The target was a bacterial protein annotated as dinitrogenase iron-molybdenum cofactor, possibly a single domain of it.

Target sequence: MKAAIATEGSRVAQHFGRCPHFTIVEIEGGSVISQERVVNPRAGPGSLPQFLKSQGIGLIICGGMGERAQVFFKQMGIDIILGVTGTIDEVVDNLTAGKLSGGKSLCPKGGGETVEPCDGKEER

Its binding site combined a hydrophobic patch, formed largely by helices, with neighboring loops and several basic side chains. The starting design was a helical minibinder of 67 residues.

Starting sequence: MSEEEFRREMSEGHNKVIHYDDEEAFRRAIRLIRENWDLFERILKNMSDENEKLMYKFWFEEVKKNQ

Binder H14 and I18 in helix 1 and L54, M55 and F58 in helix 4 covered the patch, which included target P49, A69, V71, F72, F73 and M76. Binder V17 and F26 lay against target R68, which also formed salt bridges with binder D21 and E23. All structures and binding effects described here were predicted by computation, and none was measured.

## Trial 1

H19Q gave a better predicted binder than the starting design. In helix 1, the histidine had hydrogen-bonded to the backbone of target G17 and rested against target R42 and L48. Glutamine kept the G17 bond and the L48 contact, and added hydrogen bonds to target N40 and the backbone of target P41. Binder N15 also gained a bond to the backbone of target L48. The flexible amide probably suited this loop-rich edge, and the design became the running best.

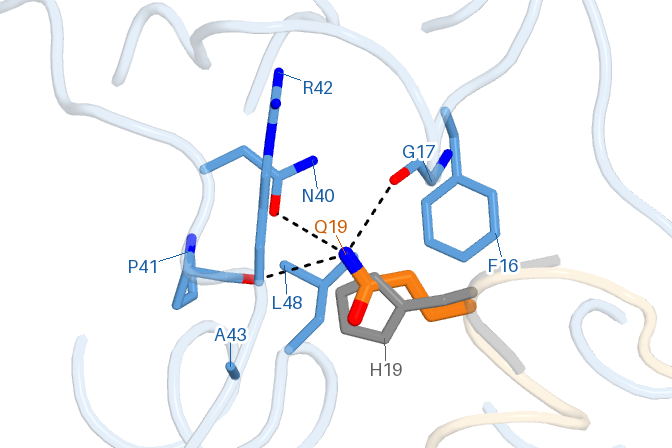
H19Q near target G17, N40, P41 and L48, with the old side chain in gray, the new one in orange and target residues in blue. In every panel, a dashed line is a polar contact in that particular model; the text follows the consensus of the predictions, so the two can differ.

## Trial 2

N15D+Y20D+N51V+L54T produced a better predicted binder and was carried forward. In helix 4, binder V51 reached target P49, Q50, K53 and M76, where asparagine had met only K53. Binder T54 added target F72 and Q75 to leucine's M76 contact. In helix 1, D20 formed salt bridges with target R18 and R42, although binder positions 15 and 19 lost hydrogen bonds. Wider coverage of the patch may have helped, but no mutation could be credited individually.

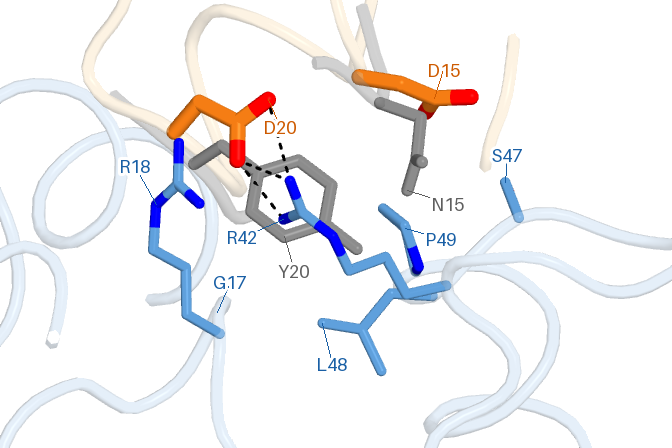
N15D+Y20D with target R18, R42, S47, L48 and P49.

## Trial 3

S11A+G13L+T54L left predicted binding about the same, so the running best stood. In helix 1, A11 grazed target P45 and L13 made no lasting contact. Restoring leucine at binder position 54 kept target M76 but gave up F72 and Q75. Gains elsewhere, including a salt bridge between binder E50 and target K53, may have offset that loss.

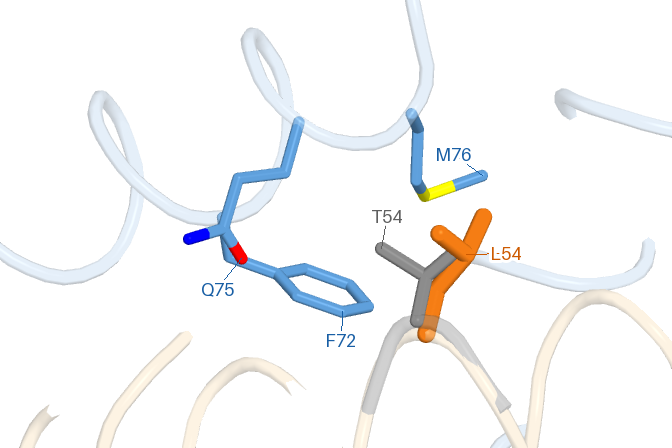
T54L beside target F72, Q75 and M76.

## Trial 4

With E9R, the design was neither a better nor a poorer predicted binder, and the mutation was not kept. Neither side chain at this helix 1 position engaged the target steadily, which probably explains why reversing the charge mattered so little.

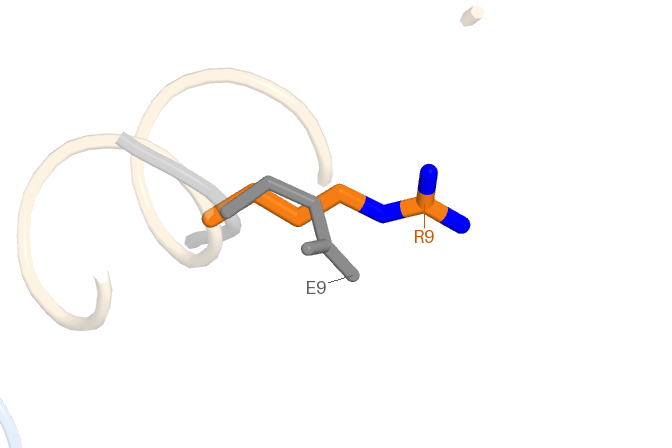
E9R, with no target residue near enough to be drawn.

## Trial 5

Q19E+F26S+V51I+E52A made a poorer predicted binder than the running best. In helix 2, serine scarcely reached target R68, against which the phenylalanine ring had rested. Binder I51 lost valine's contacts with target P49 and M76, A52 no longer brushed target Q50, and binder D49 lost its hydrogen bond to Q50. New salt bridges, from binder E19 to target R42 and from binder D21 and E62 to target R68, apparently could not compensate.

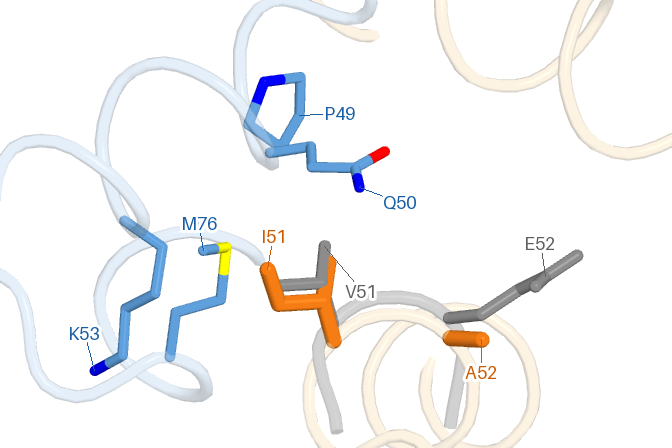
V51I+E52A with target P49, Q50, K53 and M76.

## Trial 6

D20R yielded a comparable predicted binder and was not adopted. At the end of helix 1, aspartate's salt bridges with target R18 and R42 gave way to an arginine lying against R18 despite their like charges. Binder Q19 gained contact with target R42. Tolerance of this reversal suggested that those salt bridges contributed little overall.

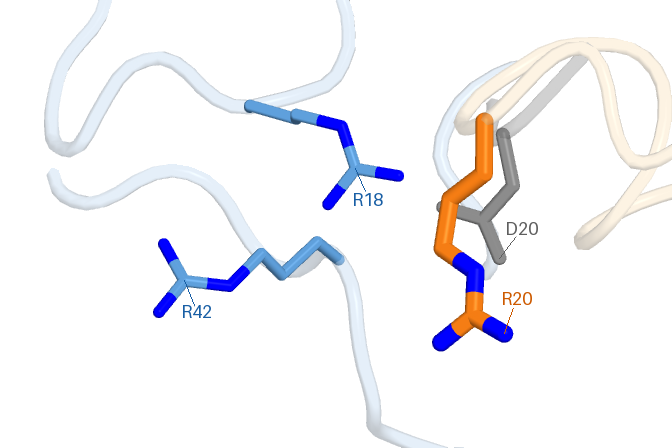
D20R beside target R18 and R42.

## Trial 7

A much poorer predicted binder resulted from H14F+F26L+T54L. Binder F14 added target P49 to histidine's F72 contact, but L26 hardly met target R68, and L54 lost target Q75. Binder V17, I18 and F58 also lost contact with target R68, F72 and V71, respectively. Because T54L had been tolerated in trial 3, the bulkier ring at 14 or the missing ring at 26 was the likelier cause.

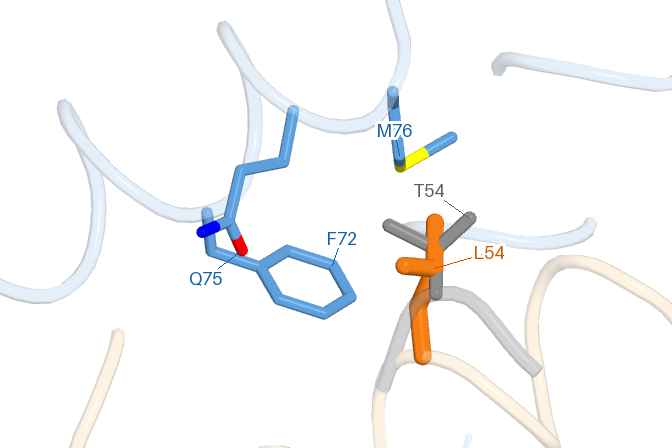
T54L facing target F72, Q75 and M76.

## Trial 8

D20W+V51H+F58H was a far poorer predicted binder. Binder W20 exchanged salt bridges for packing against target R18 and R42 and a backbone hydrogen bond. In helix 4, H51 lost target K53, while H58 hydrogen-bonded to target Q75 but lost R68 and V71. Binder T54 also parted from target F72. The more polar histidines may have covered the hydrophobic patch less well than valine and phenylalanine.

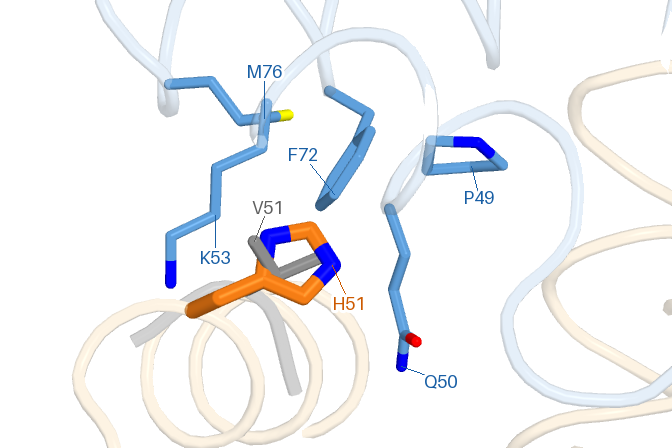
V51H among target P49, Q50, K53, F72 and M76.

## Trial 9

S11A+D21Q+S48T gave a better predicted binder, which became the running best. In the loop after helix 1, binder D21 had hydrogen-bonded to target H15, whereas Q21 lay against target G66. Binder A11 only skimmed target P45, and loop position 48 had no stable contact before or after. D21Q made the clearest change at the interface, but these modest differences did not establish the source of the gain.

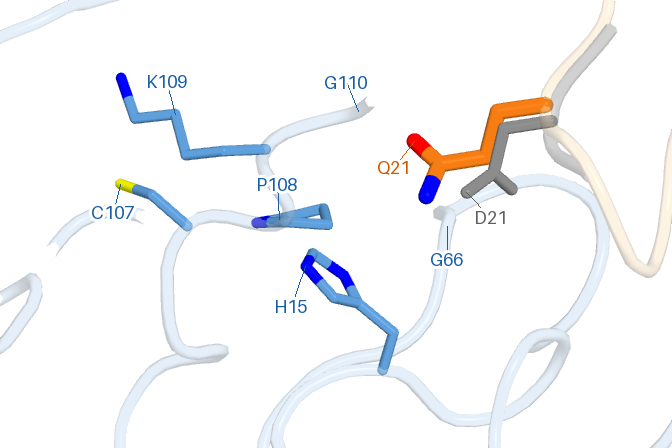
D21Q near target H15, G66 and P108.

## Trial 10

I18F+Q19T+Q21H+F26W made the design a much poorer predicted binder. Binder F18 retained isoleucine's contacts and added target F16 and P49, H21 added target H15, and W26 still met target R68. Binder T19 kept target G17 but lost L48. The contacts did not readily explain so large a decline, although the bigger rings may have fitted poorly.

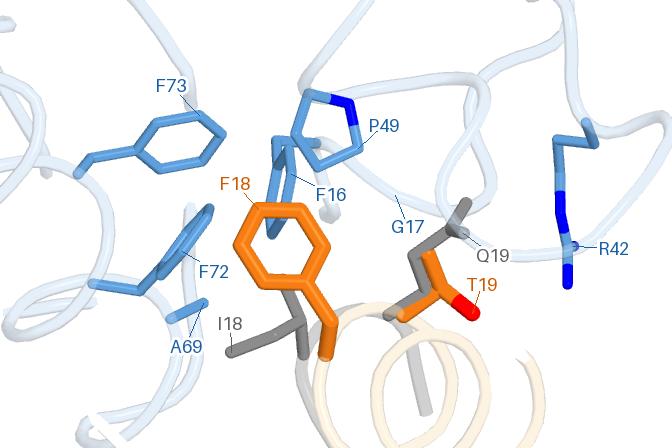
I18F+Q19T with target F16, G17, P49, A69, F72 and F73.

## Trial 11

Q19E+F26N+D49G led to a poorer predicted binder. Binder E19 and N26 touched the same target residues as their predecessors, but G49, a loop residue now without a side chain, lost the hydrogen bond to target Q50. Binder F58 also lost target V71 and Q75. Those losses may have mattered, as may replacing the ring beside target R68 with a small amide.

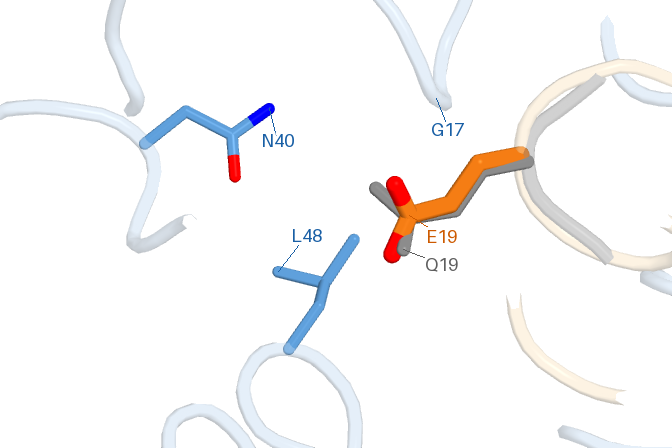
Q19E near target G17, N40 and L48.

## Trial 12

The design carrying Q19L+F26S+E50R+E62R was a far poorer predicted binder. Binder L19 added contacts with target F16 and R42, while S26 largely let go of target R68. In helix 4, R50 and R62 replaced little-engaged glutamates and put positive charge near target K53 and R68, respectively. The binder shifted on the target, and its I18 lost target F73. Charge repulsion and lost packing were both plausible causes.

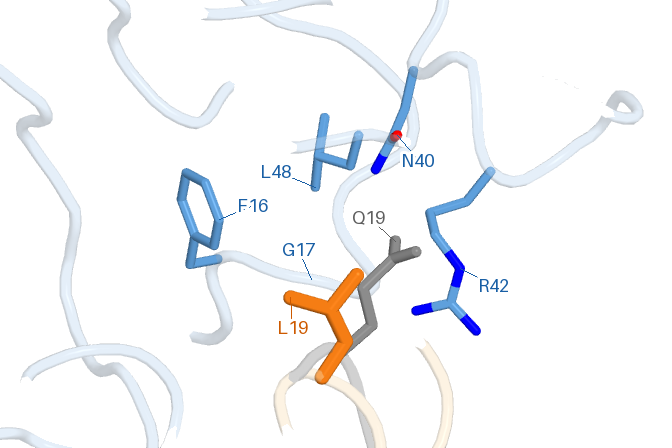
Q19L with target F16, G17, N40, R42 and L48.

## Trial 13

I18L+Q19W+E50Q gave a poorer predicted binder. Binder L18 gained target R68 but lost F73, while W19 extended beyond glutamine's contacts to target F16, P49 and F73. Binder position 50 lost its faint contact with target K53. Isoleucine's shape may have suited the patch better than leucine's, although this trial did not separate the mutations.

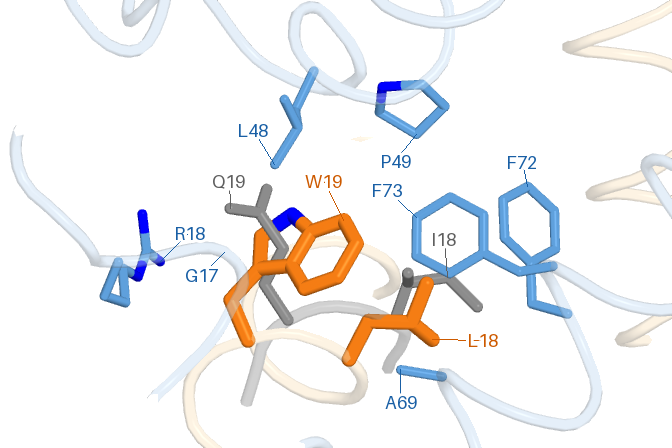
I18L+Q19W with target G17, L48, P49, A69, F72 and F73.

## Trial 14

F58Q alone made a poorer predicted binder. The phenylalanine in helix 4 had spanned target R68, V71, F72 and Q75. Glutamine packed only against F72 and hydrogen-bonded to the backbone of R68. As with histidine in trial 8, a new hydrogen bond appeared to be an inadequate substitute for broad nonpolar contact.

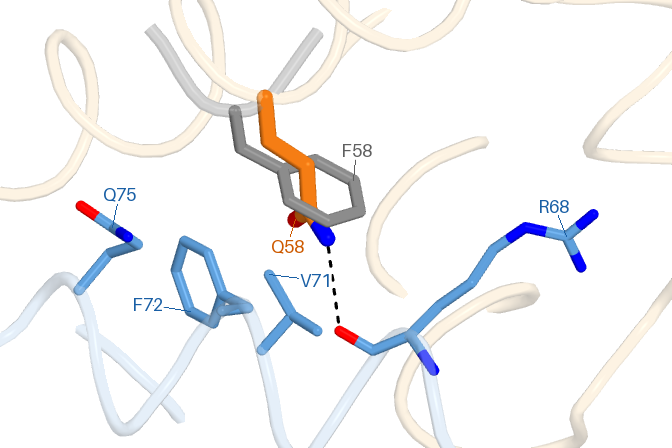
F58Q beside target R68, V71, F72 and Q75.

## Trial 15

A poorer predicted binder came from D20S+T54D+E62S. Binder D20 only brushed target R18 in the running best and binder E62 had no steady partner, so the serines removed little direct contact. Binder D54 kept target M76 but lost F72 and Q75, while binder Q19 and F58 lost target L48 and Q75, respectively. A carboxylate was probably costly beside a patch that had accepted both threonine and leucine.

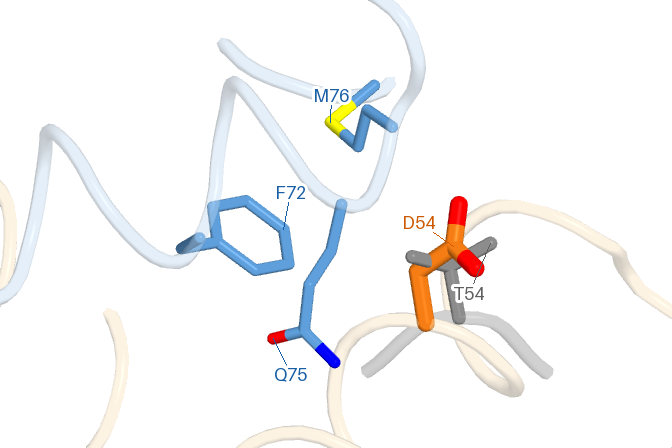
T54D next to target F72, Q75 and M76.

## Trial 16

E12A+H14N+E50A+V51I produced a much poorer predicted binder. The shorter side chains at binder positions 12, 14 and 50 no longer reached target P45, F72 and K53, respectively. As in trial 5, binder I51 lost target P49 and M76, and the bond between binder D49 and target Q50 disappeared. Thinner packing along helices 1 and 4 probably outweighed the gains, which included a salt bridge from binder D20 to target R42.

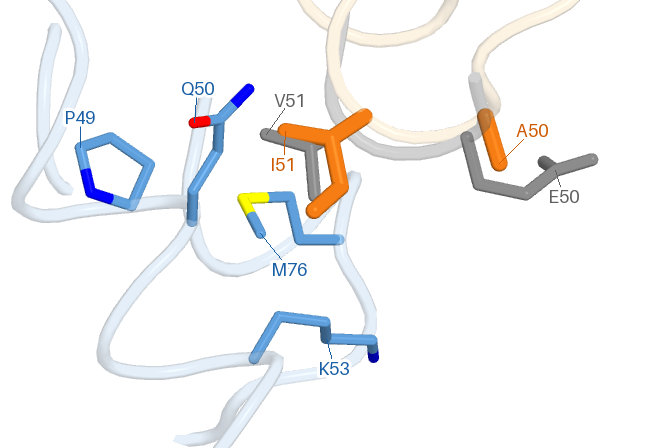
E50A+V51I with target P49, Q50, K53 and M76.

## The final design and the target's preferences

The best design overall came from trial 9 and carried S11A+N15D+H19Q+Y20D+D21Q+S48T+N51V+L54T. It was a far better predicted binder than the starting design, and its interface was modelled with confidence.

Final sequence: MSEEEFRREMAEGHDKVIQDQDEEAFRRAIRLIRENWDLFERILKNMTDEVEKTMYKFWFEEVKKNQ

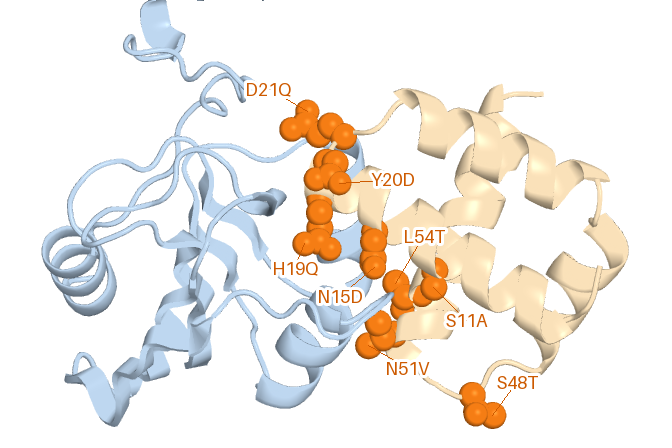
The whole final complex, with the target in pale blue, the binder in pale orange and side chains that differ from the start as orange spheres.

The predictions favored close, uncharged coverage of the patch around target F72 and M76. On the binder, this meant histidine at 14, isoleucine at 18, a compact valine at 51, threonine at 54 (with leucine tolerated) and phenylalanine at 58. Only F58 among these was tested alone. Target R68 was held by nonpolar binder V17, aromatic F26 and acidic E23. At the edges, the favored binder residues were polar: glutamine at 19 against target G17 and L48, E12 and D15 at target P45, Q21 at target G66, and D49 hydrogen-bonded to target Q50. Binder positions 9 and 20 tolerated charge reversal.

The predictions disfavored polar replacements for binder F58. With less certainty, because the mutations came in groups, they also disfavored replacing binder H14, I18, Q19, F26 or V51, placing an acid at 54, or setting arginines opposite target K53 and R68. Added salt bridges and larger side chains did not rescue predicted binding in those designs, so the results favored preserving the fit around the hydrophobic patch first.